User: The target is large ribosomal subunit protein uL16 from Koribacter versatilis: MLMPKKVKYRKQQRGRMRGKAWRGSELSFGDFGLKVLEPGWISDRQIEASRVAMTRFIKRGGKIWIRLFPDKPVTKKPAETRMGKGKGAPDHWVAVVRPGKILFEMEGVSVTDAAEAMRLAAHKLPLRTKFVARETSAH
The starting nanobody is: QLQLVESGGGLVQAGGSMRLSCAASGTITNYLMGWHRQAPGKQRELVAKIRGGTTRYDDSVKGRFTISRDNTKNTVYLQMNSLKVEDTAVYYCAAMTPTSYSKDYWGQGTQVTVSS

Here is the predicted structure of the unmutated complex.
């Protein structure tokens, strides 16, 4: 079932996918999630695009939680144009994330539908991500 | 910011019962509330959750544990019956907001120890 891989030692450091089921060690309430693998900023617009992508895919089939809160304001004006003034008005907001942060959680759908919904969401994001699922026996 | 404080943990003999309480600093009516546990050397796992009148339980505790809430007291309970040594863990209360941007809140935990 599992096939040996040439880069197995790096994947071993990240754990297994199925038999020893990848546990939702950072999942709070959902059965499935999308985890970020690198640090960065995710804008409010990117979060909304991801939410819409997931919602349109699952329609009425399940529940989605957005585990990000874009609480950091970002301005358009360059620092030099703000000389002698304070910061300009916020252009948009971002959520600051670290590797391992769960971005979204989902339940009420199949693992296949959740994985596809999360893949569509990941395409809206500027950072590498990984689909995670709660171990069936632990749920 | 919502603060959660667990209480009611302690030592209990196998087969016994215990009730955990989670007092919230504010209104919890619309929150998804839950209990997690973390046994030594294991990952934290969801034990039970409740939103409105709907509950869900981990298979290992179905029929033995009951989650309930009192919105007038902003308190969530976990009634644990027929306790087993395997239920020994730190138990955490958690809350998740129902808004478009869901934020979770966690208590500090309360130790439950089941002796044989």
């Amino acid at each position: 079932m599992l096939m040996p891989k040439k880069v197995k030692y790096r994947k071993q450091q990240r754990g297994r996918m199925r038999g020893k089921a990848w546990r939702g060690s950072e999942l709070s309430f959902g059965d499935f999630g999308l985890k970020v693998l690198e640090p960065g900023w995710i804008s409010d617009r990117q979060i909304e695009a991801s939410r819409v992508a997931m919602t349109r895919f699952i329609k009425r089939g399940g529940k989605i939680w957005i585990r990000l809160f874009p609480d950091k304001p970002v301005t358009k004006k360059p620092a030099e144009t703000r000389m002698g003034k304070g910061k300009g008005a916020p252009d948009h907001w971002v959520a600051v994330v670290r590797p391992g942060k769960i971005l979204f959680e989902m339940e009420g759908v199949s693992v296949t539908d959740a994985a596809e919904a999360m893949r569509l969401a990941a395409h809206k994001l500027p950072l590498r991500t990984k689909f995670v699922a709660r171990e069936t026996s632990a749920h | 910011q919502l603060q959660l404080v667990e209480s009611g943990g302690g030592l209990v003999q196998a087969g016994g019962s215990m009730r955990l309480s989670c007092a919230a600093s504010g209104t919890i009516t619309n929150y998804l509330m839950g209990w997690h546990r973390q046994a030594p050397g294991k990952q934290r796992e969801l034990v039970a959750k409740i939103r409105g009148g709907t509950t869900r339980y981990d298979d290992s505790v179905k029929g033995r544990f009951t989650i309930s809430r009192d919105n007038t007291k902003n308190t969530v309970y976990l009634q644990m019956n027929s306790l087993k040594v395997e239920d020994t863990a730190v138990y955490y209360c958690a809350a998740m907001t129902p808004t478009s941007y869901s934020k979770d809140y966690w208590g500090q935990g309360t130790q439950v120890t089941v002796s044989s």
How does it sit on the target?

Expert: Binder Leu32, Ala94 and Met96 gather around target Phe29, with Leu32 and Met96 also covering target Trp65. CDR3 runs alongside target Ile66, and binder Lys49, Arg56 and Asp104 form salt bridges. Numbering is sequential along each chain, not an antibody scheme. All structures and binding effects here are predictions, and experiments might disagree.

User: Call the best design so far the reference. True or false: serine 102 to methionine in the binder changes predicted binding very little.

Expert: False; it deteriorates. Ser102 in CDR3 rests against target Trp65 and shares a backbone hydrogen bond with target Ile66. The variant cannot be placed reliably, so it is only an inference that a long side chain crowds this pairing.

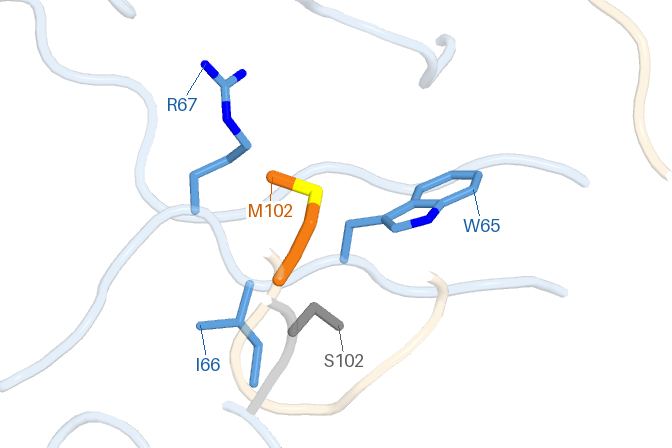
Serine 102 to methionine, with the old side chain gray, the new one orange, and target Trp65, Ile66 and Arg67 blue. Only one of the repeated predictions is pictured each time, with dashes for its possible hydrogen bonds; the text goes by what most predictions agree on, which may be fewer bonds.

User: Does the tyrosine 101 to asparagine variant retain less predicted affinity than the reference?

Expert: Yes, it retains less. This CDR3 ring lies against target Ile47, Ile66, Phe69 and Pro70. No dependable pose emerges for asparagine, which is probably too small and polar for that hydrophobic patch.

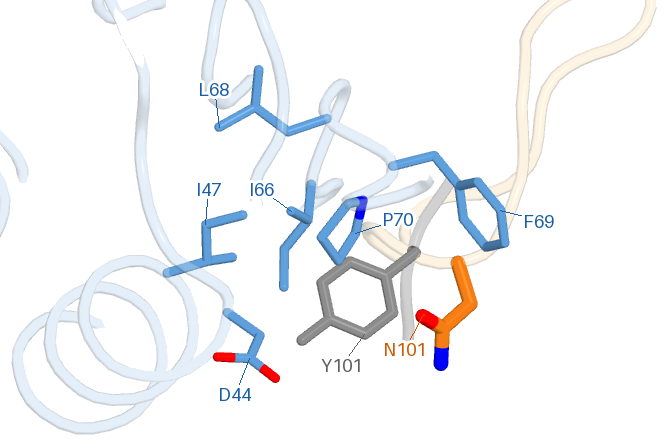
Tyrosine 101 to asparagine, overlaid on the earlier pose, near target Ile47, Ile66, Phe69 and Pro70.

User: Is methionine 33 to phenylalanine bad news for modelled binding?

Expert: No, neither good nor bad. Either CDR1 side chain only grazes target Phe29. Binder Arg51 gains contact with target Lys63, to no evident benefit, and the starting design remains the reference.

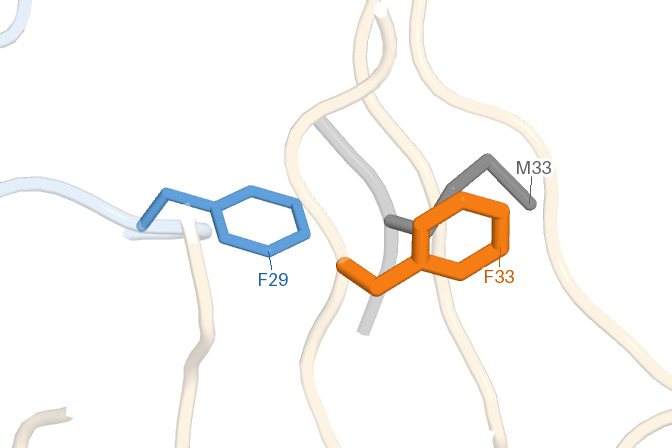
Methionine 33 to phenylalanine beside target Phe29.

User: True or false: arginine 51 to glutamate makes little difference to computed binding.

Expert: False; it improves, and this variant becomes the reference. Binder Arg51, in CDR2, holds a positive charge near the positive target Lys63. Glutamate forms a salt bridge there, apparently turning repulsion into attraction.

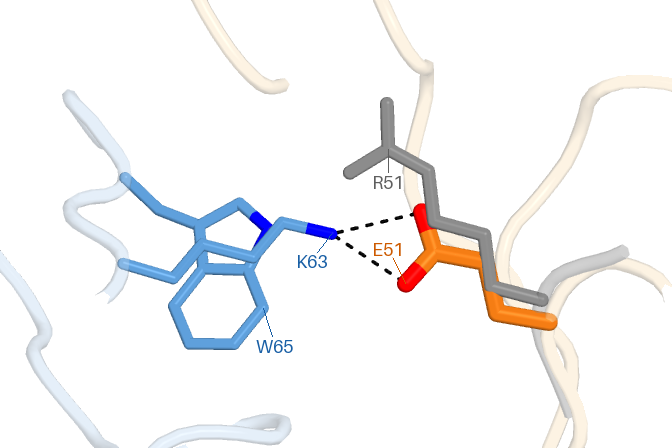
Arginine 51 to glutamate beside target Lys63 and Trp65.

User: Is the methionine 33 to valine variant expected to retain less affinity?

Expert: No, about the same, so methionine stays. Valine also just brushes target Phe29. Binder Arg44 loses a salt bridge to target Glu26, and binder Asp104 and Trp106 lose packing against target Arg67 and Ser28 respectively, at little apparent cost.

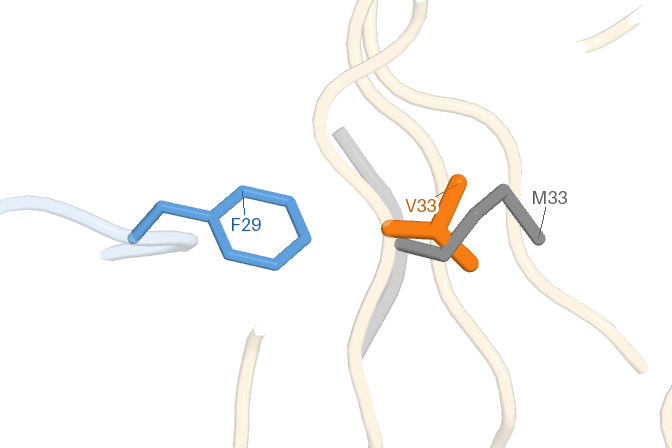
Methionine 33 to valine beside target Phe29.

User: Are leucine 32 to tryptophan, tyrosine 101 to valine and serine 102 to leucine together bad news for predicted binding?

Expert: Yes, very bad news. In the reference, Leu32 of CDR1 touches target Phe29 and Trp65, Tyr101 covers the hydrophobic patch, and Ser102 pairs with target Ile66. The variant has no trustworthy pose. Resizing all three may spoil the fit, but no single edit can be blamed.

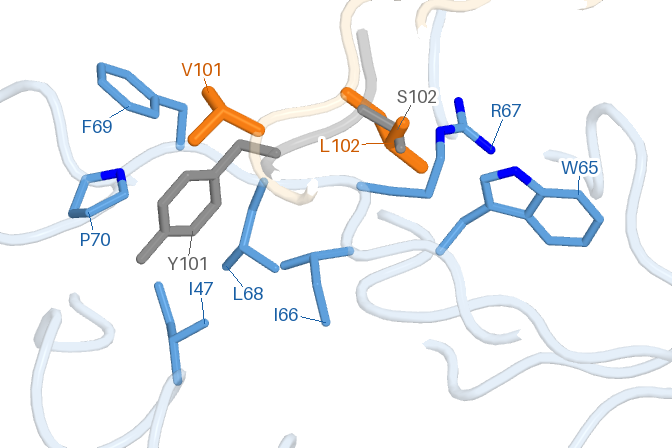
Tyrosine 101 to valine and serine 102 to leucine, overlaid on the earlier pose, near target Trp65, Ile66 and Phe69.

User: True or false: combining threonine 29 to isoleucine, leucine 32 to isoleucine and serine 102 to asparagine changes modelled binding very little.

Expert: False; it deteriorates sharply. Binder Thr29 has no steady contact, whereas Leu32 and Ser102 both lean on target Trp65. Disturbed packing there is plausible, but the variant's placement is uncertain and the edits cannot be separated.

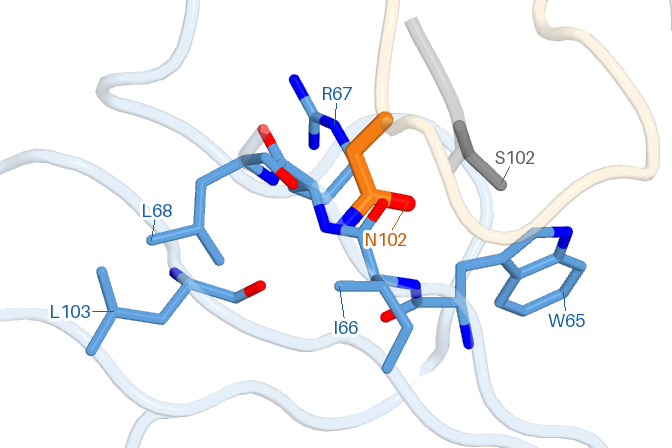
Serine 102 to asparagine, overlaid on the earlier pose, near target Trp65, Ile66 and Arg67.

User: Does the tyrosine 101 to threonine variant retain less computed affinity?

Expert: Yes, it retains less, so tyrosine stays. Threonine keeps target Phe69 and picks up Leu68, but gives up Ile66 and Pro70. As with asparagine, a small side chain seems unable to replace the broad ring.

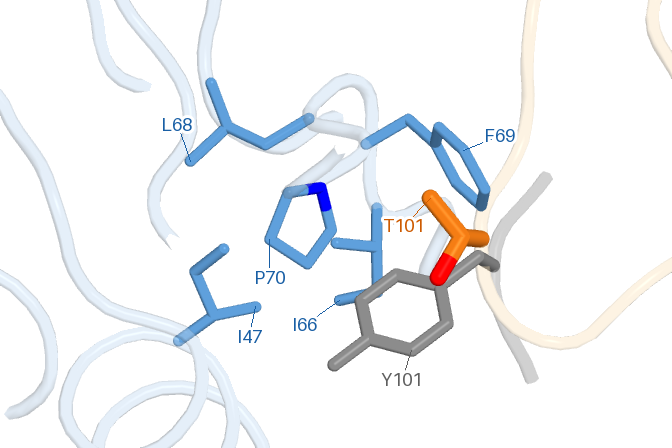
Tyrosine 101 to threonine near target Ile66, Leu68, Phe69 and Pro70.

User: Are glutamate 51 to aspartate, proline 98 to glutamine and serine 100 to threonine together bad news for predicted binding?

Expert: No, good news, and all three enter the reference. Asp51 keeps the salt bridge to target Lys63. In CDR3, Gln98 adds a hydrogen bond to that lysine where proline has no steady contact, while Thr100, like serine, only skims target Ile66. Binder Met96 and Asp104 lose packing against target Arg67. The new hydrogen bond may explain the gain, but no variant isolates it.

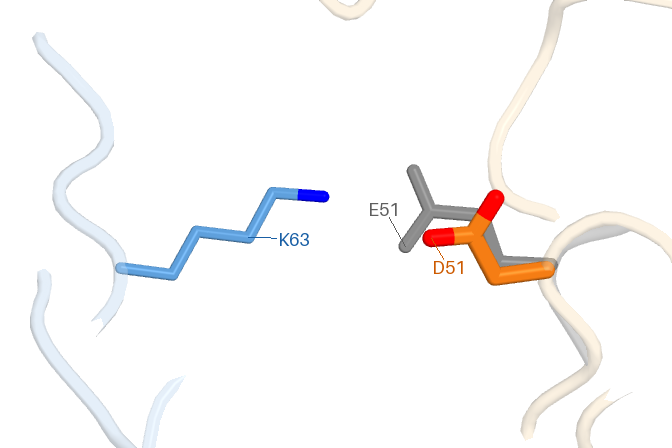
Glutamate 51 to aspartate beside target Lys63.

User: True or false: aspartate 104 to tryptophan hardly changes computed binding.

Expert: False; it deteriorates greatly. This CDR3 position trades its salt bridge with target Arg67 for packing against the same residue. The pose shifts, and binder Tyr101 regains contact with target Ile47. Bulk seems a poor substitute for the charge pair.

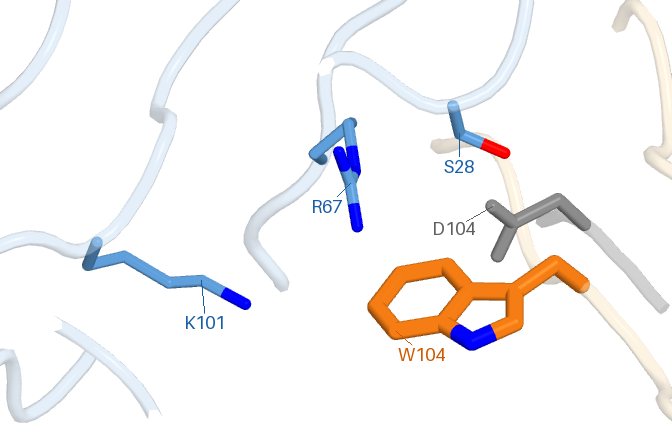
Aspartate 104 to tryptophan near target Ser28, Arg67 and Lys101.

User: Does the threonine 100 to tyrosine variant retain less predicted affinity?

Expert: No, it holds more and becomes the reference. Where threonine hardly reaches target Ile66, tyrosine lies against it and the target's Arg51, and hydrogen-bonds to target Glu48. Binder Tyr101 also picks up target Ile47. The long ring with its polar tip probably helps by extending the interface along the target's helix.

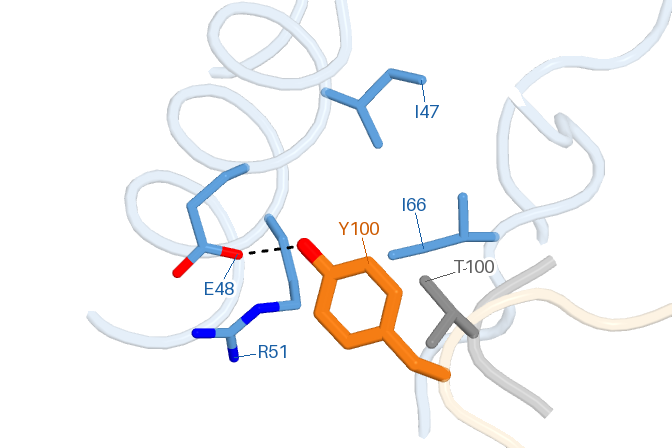
Threonine 100 to tyrosine near target Ile47, Glu48, Arg51 and Ile66.

User: Is methionine 96 to glutamate bad news for modelled binding?

Expert: Yes, very bad news. In this reference, Met96 of CDR3 nestles against target Phe29, Trp65 and, once again, Arg67. The variant yields no reliable pose. Burying a charge against two aromatic rings likely costs more than the nearby arginine could repay.

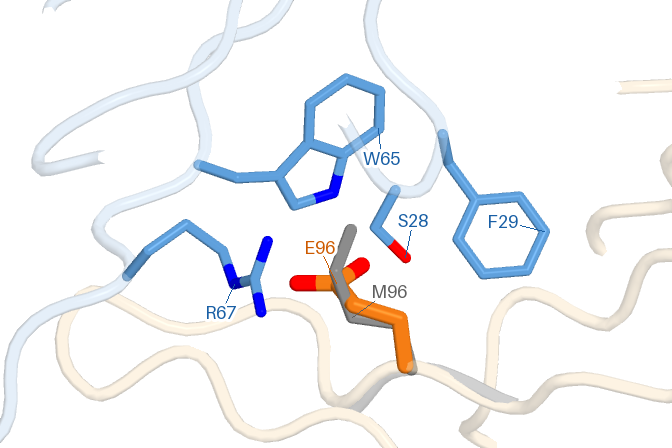
Methionine 96 to glutamate, overlaid on the earlier pose, near target Phe29, Trp65 and Arg67.

User: True or false: aspartate 58 to asparagine changes predicted binding very little.

Expert: True. At this CDR2 position both residues make only glancing contact with target Thr136, so the charge seems unimportant.

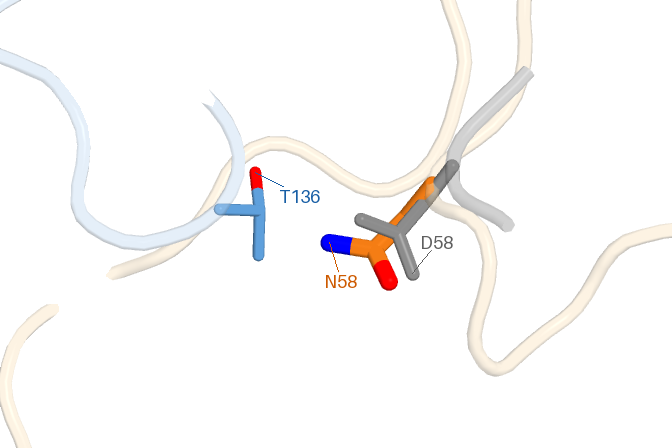
Aspartate 58 to asparagine beside target Thr136.

User: Is the aspartate 58 to serine variant expected to retain less affinity?

Expert: No, about the same, and aspartate stays. Serine loses even the faint touch on target Thr136, suggesting that this contact contributes little.

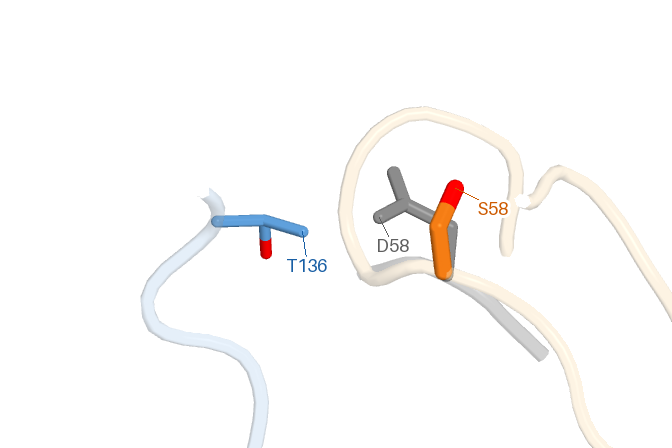
Aspartate 58 to serine near target Thr136.

User: Is serine 102 to valine bad news for computed binding?

Expert: No, neither good nor bad, so the reference stands. Valine preserves the contact with target Trp65 and the backbone bond to Ile66, and adds packing against Arg67. Compactness may be why it fits where methionine fares poorly. Leucine and asparagine also reach farther, though they appear only alongside other edits.

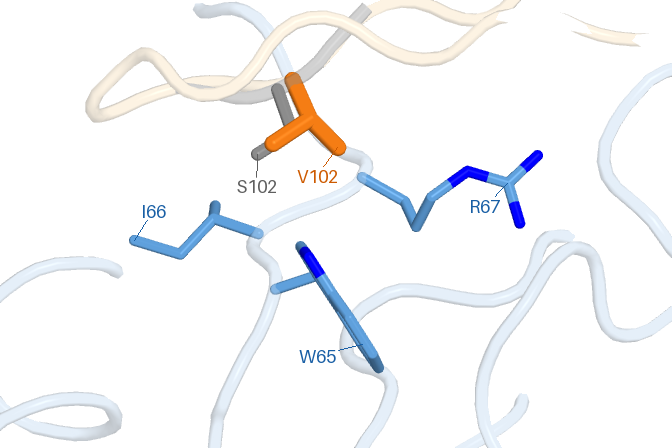
Serine 102 to valine beside target Trp65, Ile66 and Arg67.

User: Which design ranks best overall?

Expert: The one established by threonine 100 to tyrosine: QLQLVESGGGLVQAGGSMRLSCAASGTITNYLMGWHRQAPGKQRELVAKIDGGTTRYDDSVKGRFTISRDNTKNTVYLQMNSLKVEDTAVYYCAAMTQTYYSKDYWGQGTQVTVSS

Relative to the start, it carries arginine 51 to aspartate, proline 98 to glutamine and serine 100 to tyrosine. Its predicted binding is far better, and its interface is modelled with confidence.

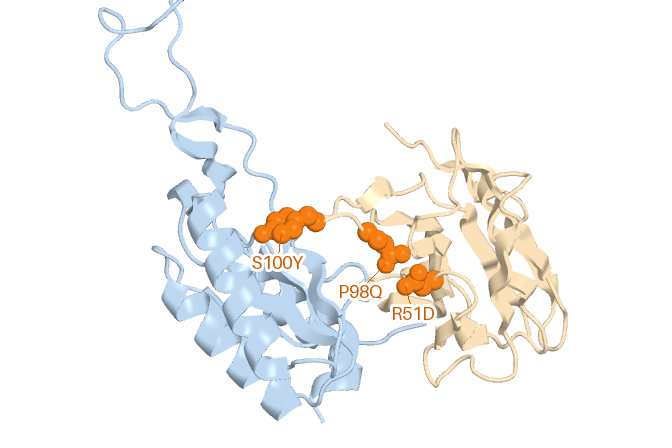
The final complex, with the target pale blue, the binder pale orange and side chains that differ from the start as orange spheres.

User: What does this target want from a binder?

Expert: The predictions favor a hydrophobic center, with binder Leu32 and Met96 over target Phe29 and Trp65, and a broad ring at binder position 101 against target Ile66, Phe69 and Pro70. Beside it, they favor compact serine or valine at 102, preserving the backbone bond, and tyrosine at 100, reaching target Glu48.

Around that center they favor complementary charges: an acid at binder position 51 for target Lys63, possibly aided by binder Gln98, and binder Asp104 for target Arg67. Binder Lys49 and Arg56 pair with target acids, though no variant tests them. Binder positions 33 and 58 tolerate the edits tried without predicted gain. The predictions argue against a positive charge at 51, an acid at 96, a small residue at 101, a long one at 102, and trading the acid at 104 for bulk.